Q: The starting design is a 72-residue minibinder against a DUF370 domain-containing protein. How does it sit on its target?

Target: MFIHLGGDVIIRSKEIIAILDRDVGDMSVITKDYLKSEKERKKCTVISQDFTKSIVITDEVVYLSPVSSLTLNKRAQAVSELELQLSTEED

Starting design: SPGFYLFPPDGNPVSERKMEELRRKAAREDREPVELAPGMSARAVRLSERTAVLVLLRNGRPVLAFEMELPQ

Structure prediction before any mutation:
């Protein structure tokens, strides 16, 4: 299952460890330090130079996405629901 | 909706009910890990009346830690 993160970036949902709202990343020194460490250990891909709404953590890459964490989660659920609905309606 | 979503190794998001369970355990300072799915668990360590650090473990190894808000 693929999830569109914005721009030209599409990833498999099974690559995702977590999706954080940008505000979670700015809440405290503790959170900033953990995210800084992850960005140093992994590749960091900035999808939009204009703004970031969410941080997508995977095993190999940290993505800074212009799409909100709520929207990304809805995209994953919507694709699954649509596939199920199309399967039942095409019989 | 929470400010974060967790994805177990099978790629399905962890339910909102399970996320609320984590927040409640943190609020009462219950350090026992919560199994979110096969191969994924989480611990919460309370920092203040309003916040805790969530430590996500994948296959027993810490893979993510961040601060979260606790229910009022």
């Amino acid at each position: 299952m693929f999830i569109h993160l914005g721009g030209d970036v599409i990833i498999r949902s099974k690559e995702i460890i977590a999706i954080l709202d940008r505000d979670v990343g700015d809440m405290s020194v503790i959170t900033k330090d953990y995210l800084k460490s992850e960005k140093e250990r992994k590749k960091c891909t900035v999808i939009s130079q204009d703004f970031t709404k969410s941080i997508v953590i995977t095993d190999e890459v940290v993505y800074l996405s212009p799409v909100s964490s709520l929207t990304l989660n809805k995209r994953a659920q919507a694709v699954s629901e649509l596939e199920l609905q199309l399967s039942t309606e095409e019989d | 909706s929470p400010g974060f979503y967790l994805f177990p190794p099978d790629g399905n998001p962890v339910s909102e009910r399970k996320m609320e369970e984590l927040r409640r355990k943190a609020a009462r300072e219950d350090r026992e890990p919560v199994e979110l799915a096969p191969g994924m668990s989480a611990r919460a360590v309370r920092l203040s009346e309003r916040t805790a650090v969530l430590v996500l473990l994948r296959n027993g190894r810490p893979v993510l830690a961040f601060e979260m808000e606790l229910p009022q």

A: The structures and the changes in binding all come from computational prediction, not from experiments. The binder's first strand pairs with a target strand, with backbone hydrogen bonds from Y5 and F7 to target I19 and I17. On its fifth strand, V63 rests against target I17, F66 against target L20, V24 and T31, and E67 hydrogen-bonds to target S28 and T31. Each mutant is compared with the baseline, the best design so far.

Q: What does V63Y do on the binder's fifth strand?

A: It makes a poorer predicted binder. Valine lies against target I17, and tyrosine may be too bulky there, but the mutant has no reliable pose to confirm that.

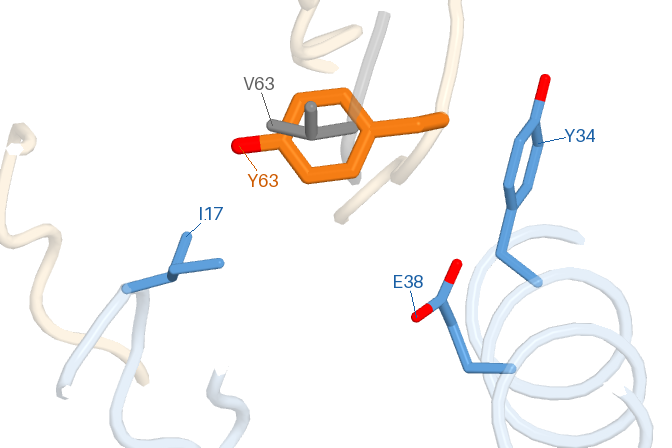
V63Y, with the old side chain gray, the new one orange, and target I17, Y34 and E38 blue. Throughout, dashed lines are the polar contacts of just the one model drawn; the description keeps to bonds found in a majority of the models.

Q: And F7N, on the first strand?

A: It is predicted to bind far more weakly. Phenylalanine covers target I16, I17 and I19, while the mutant cannot be placed with confidence. A small polar amide probably suits those isoleucines poorly.

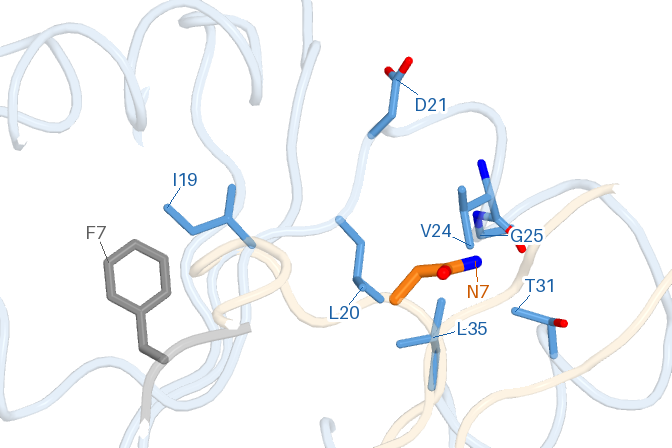
F7N laid onto the baseline's pose, with target I19, L20, D21 and V24 among the residues drawn.

Q: What about F66L, on the fifth strand?

A: This is a far better predicted binder and becomes the baseline. Leucine keeps target L20 and T31 and trades V24 for Y34, which binder A65 stops touching. A smaller, flexible hydrophobic side chain may fit better between the target's strand and helix.

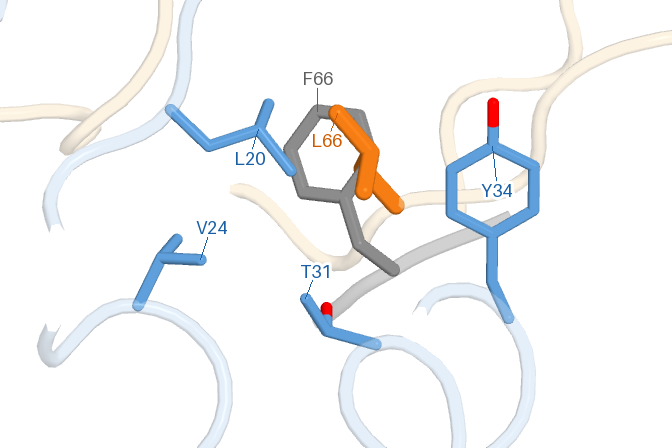
F66L with target L20, V24, T31 and Y34.

Q: How does Y5T fare on the first strand?

A: Predicted binding is sharply diminished. Tyrosine spans target S69, L70 and N73. Threonine keeps the strand pairing and hydrogen-bonds to N73, but that apparently cannot make up for leaving S69 and L70 uncovered.

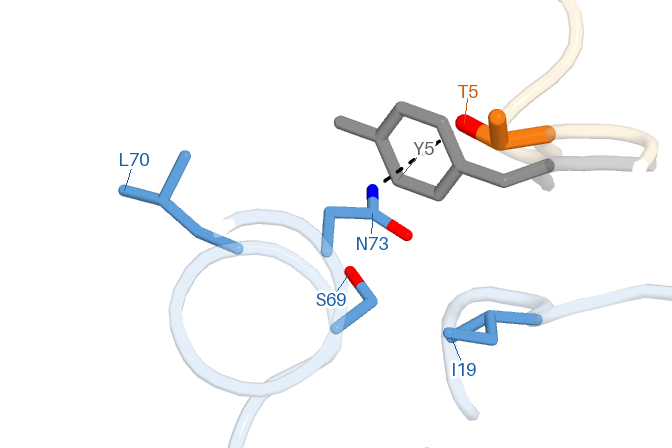
Y5T with target I19, S69, L70 and N73.

Q: What happens with V63I?

A: It is predicted to boost binding, and joins F66L in the baseline. Valine's backbone hydrogen bond to target Y34, present in the F66L design, gives way to light contact with target I17 and Y34. These contacts do not readily explain the gain.

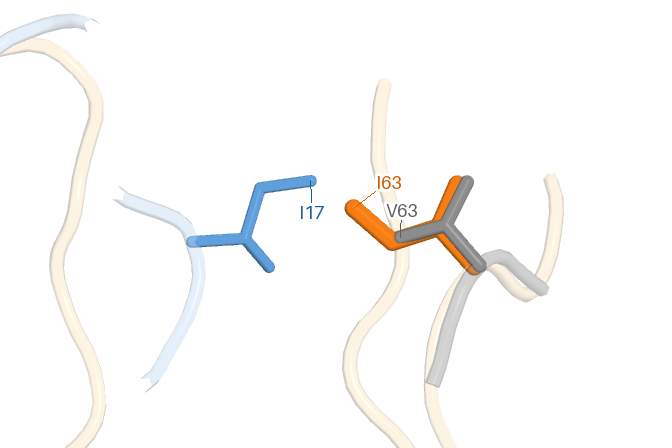
V63I beside target I17.

Q: And E67S, further along that strand?

A: The mutant is predicted to bind much more weakly. Serine keeps the hydrogen bonds to target S28 and T31, even adding one to T31, but loses glutamate's packing against S28. Binder P13 also parts from target A76, and binder L66 from target T31. Side-chain length seems to matter here.

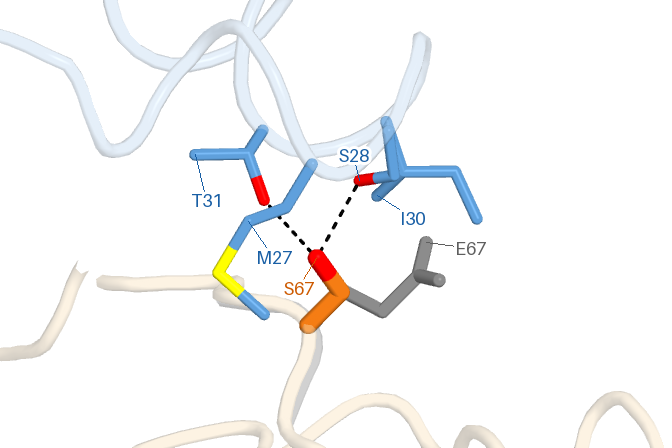
E67S with target M27, S28, I30 and T31.

Q: What does P13Q do in the loop after the first strand?

A: It is predicted to diminish binding. In the baseline, proline nestles against N73, A76 and Q77 on a target helix. Glutamine instead hydrogen-bonds to N73 and Q77, and binder I63 gains a backbone bond to target Y34, yet the lost packing appears to count for more.

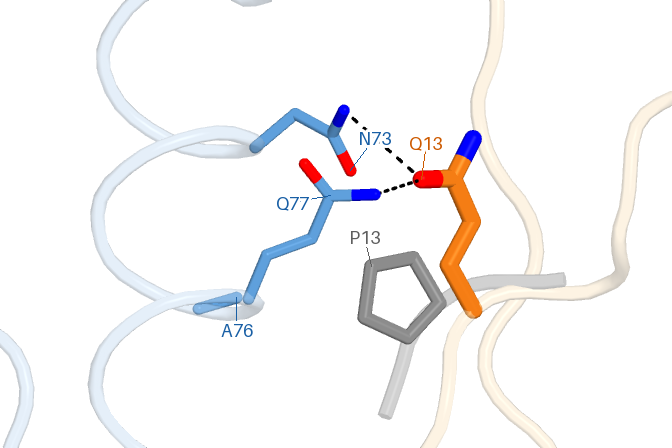
P13Q with target N73, A76 and Q77.

Q: How about E67Q?

A: Predicted binding is about the same, so glutamate stays. Glutamine reproduces both the packing on target S28 and the hydrogen bonds to S28 and T31, suggesting that the negative charge is dispensable.

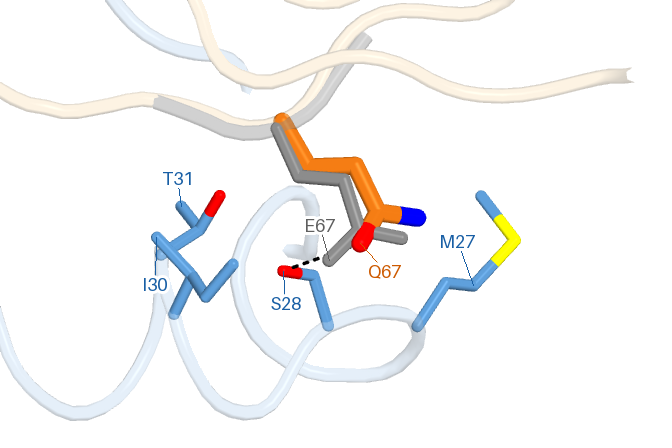
E67Q with target M27, S28, I30 and T31.

Q: What comes of F7L?

A: It is predicted to bind about as tightly as the baseline and is not kept. Leucine gives up the ring's packing on target I17 and A76, but holds I16, I19 and the backbone bond to I17. That much hydrophobic contact seems sufficient.

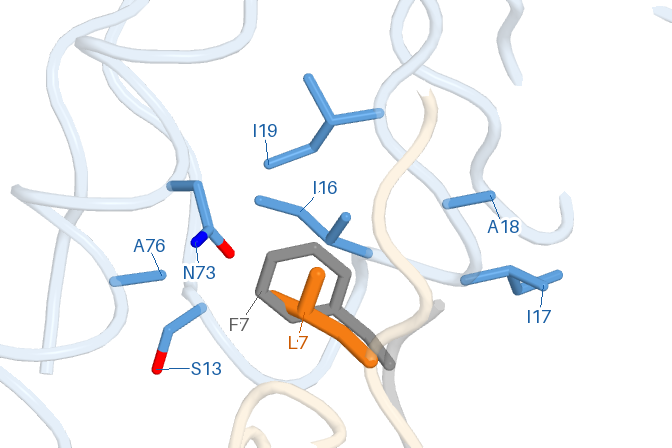
F7L with target I16, I17, I19 and A76.

Q: And P13V?

A: This mutant is a poorer predicted binder. Of proline's partners, target N73, A76 and Q77, valine reaches only Q77. Proline's ring may fit the helix more closely, or hold the loop in a useful shape.

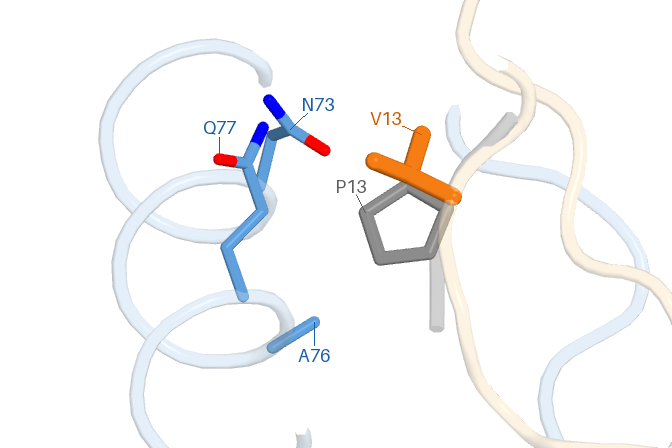
P13V with target N73, A76 and Q77.

Q: What does I63Y do to the current baseline?

A: It is predicted to diminish binding greatly. Isoleucine only grazes target I17 and Y34. Tyrosine presses on I17, but binder L66 loses target T31 and Y34, and binder P13 loses target A76. The large ring may push the binder out of position, which would also fit V63Y.

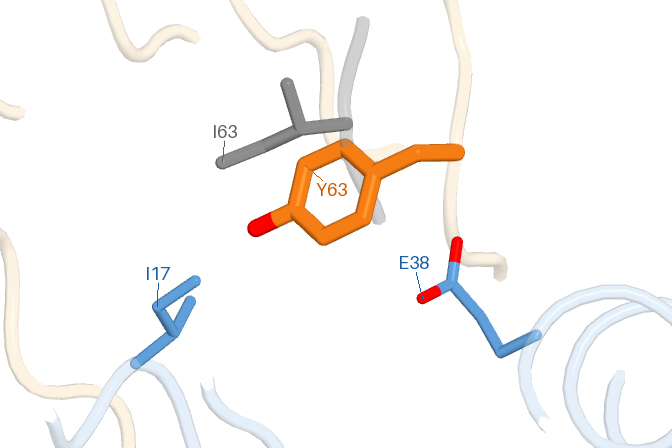
I63Y with target I17 and E38.

Q: How does F7D compare?

A: It is a much poorer predicted binder, with no dependable pose. Aspartate would put a charge where phenylalanine meets target I16, I17, I19 and A76, and burying it there is likely to be costly.

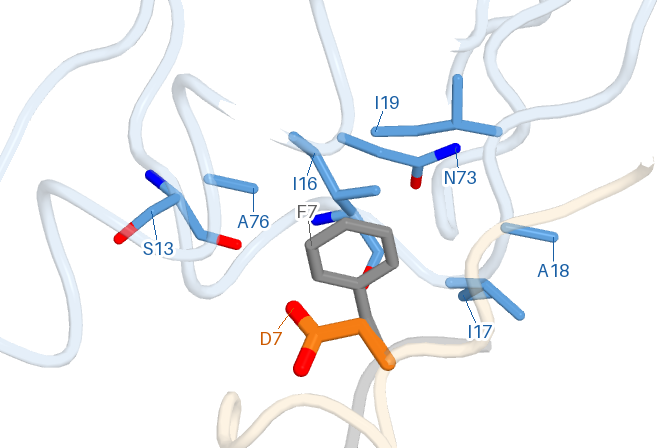
F7D with target I16, I17, I19 and A76.

Q: And Y5D?

A: Far weaker binding is predicted. Aspartate keeps the backbone bond to target I19 and hydrogen-bonds to N73, but tyrosine's packing on S69, L70 and N73 disappears, as does binder P13's contact with target A76. As with threonine, a hydrogen bond seems a poor exchange for the ring.

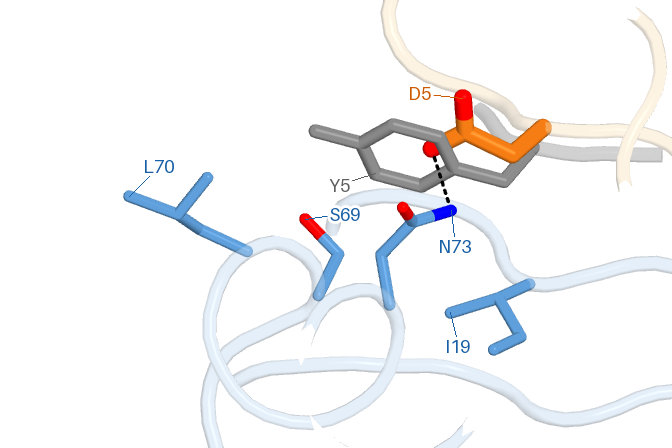
Y5D with target I19, S69, L70 and N73.

Q: What about P8T, just past the first strand?

A: It is predicted to bind more tightly, so the baseline takes on this substitution. Proline has no consistent target contact, and threonine only brushes target I16. The loop may benefit from a freer backbone, but the contacts alone do not account for the result.

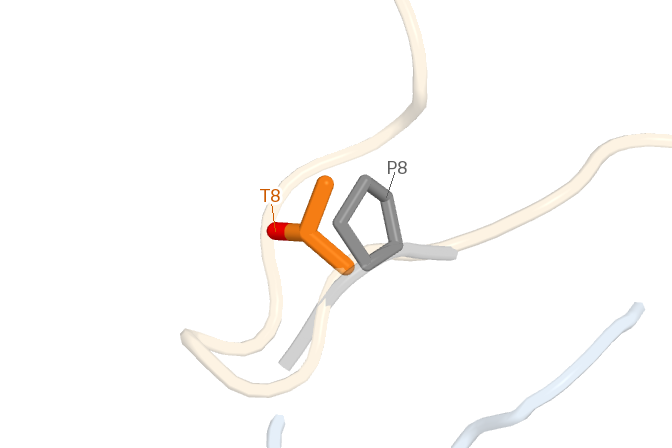
P8T, with no target residue near enough to draw.

Q: What does L6V do within the first strand?

A: Predicted binding hardly moves, and leucine stays. Either side chain only skims target I17 and A18, which may explain the tolerance. Binder I63 gains a backbone bond to target Y34 without evident benefit.

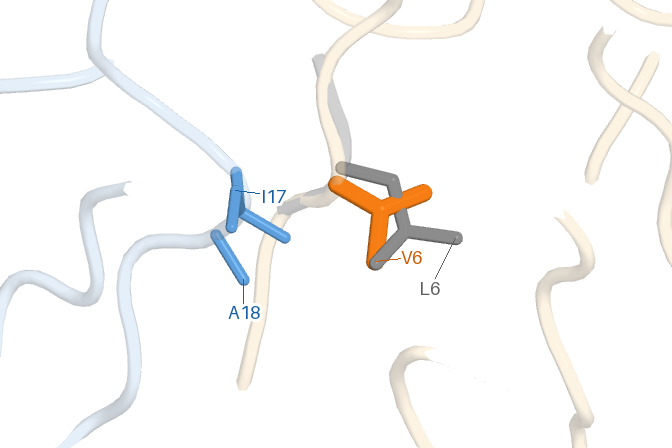
L6V with target I17 and A18.

Q: And T8V?

A: The two are comparable predicted binders, so threonine remains. Valine has a similar shape and makes the same glancing contact with target I16, which suggests that threonine's hydroxyl contributes little.

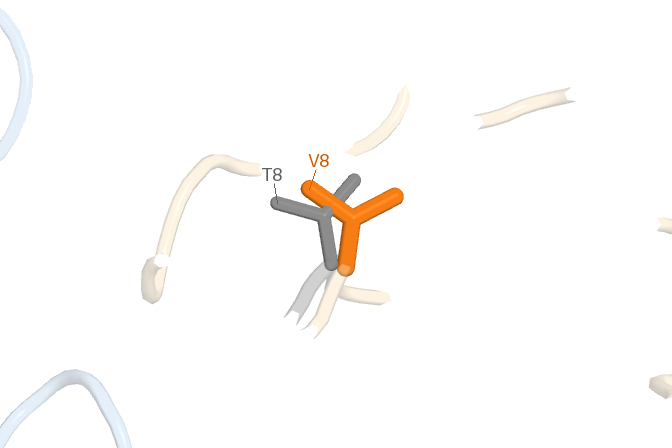
T8V, with no target residue close enough to show.

Q: How does F7I fare?

A: It leaves predicted binding essentially unchanged and is not adopted. Like leucine, isoleucine loses packing on target I17 and A76 while retaining I16, I19 and the strand pairing. The position appears to need hydrophobic bulk, aromatic or not.

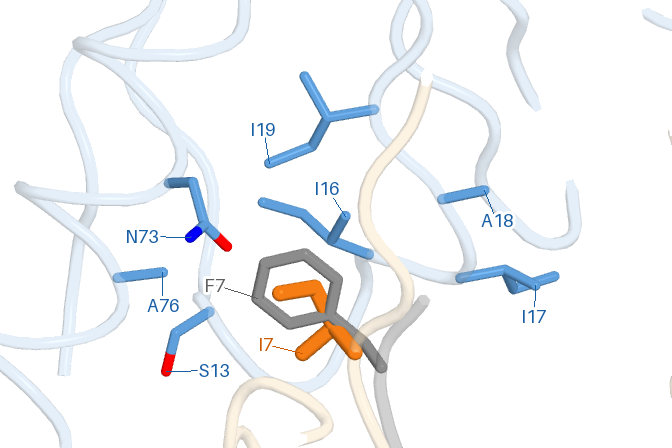
F7I with target I16, I17, I19 and A76.

Q: What about G3P, in the loop before the first strand?

A: No real change in binding is predicted, and glycine stays. Both residues make the same backbone hydrogen bond with target D21, so proline's rigidity seems to be accommodated.

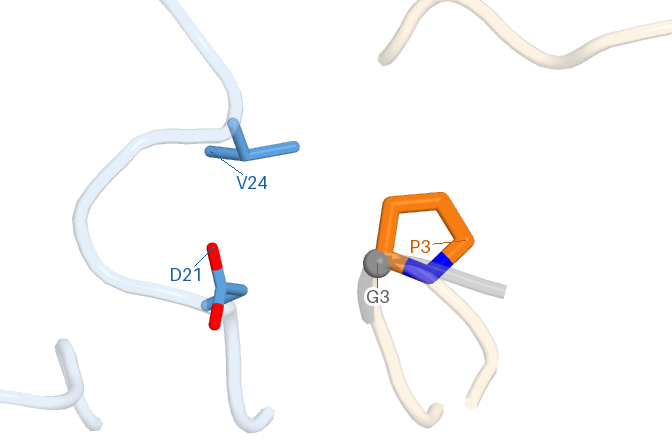
G3P with target D21 and V24.

Q: Which design is best overall?

A: The one carrying P8T, V63I and F66L. It is a far better predicted binder than the start, with a confidently modelled interface.

Its sequence: SPGFYLFTPDGNPVSERKMEELRRKAAREDREPVELAPGMSARAVRLSERTAVLVLLRNGRPILALEMELPQ

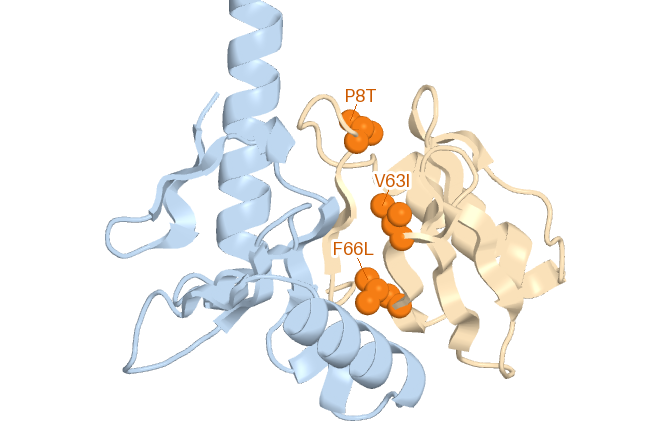
The whole final complex, with the target pale blue, the binder pale orange, and side chains that differ from the start as orange spheres.

Q: What does this target want from a binder?

A: The predictions favor a first strand paired with the target's I17 and I19, with close packing around it. On the binder, that means tyrosine at 5 against target S69, L70 and N73, and phenylalanine, leucine or isoleucine at 7 against target I16 and I19. In the following loop, they favor threonine or valine over proline at 8, but proline at 13. On the fifth strand, they prefer isoleucine at 63, leucine at 66 between target L20, T31 and Y34, and glutamate or glutamine at 67 to lie against target S28.

They disfavor small polar or charged residues at binder positions 5 and 7, tyrosine at 63 and serine at 67. At positions 5, 13 and 67, mutants that gain hydrogen bonds while giving up packing are all poorer predicted binders.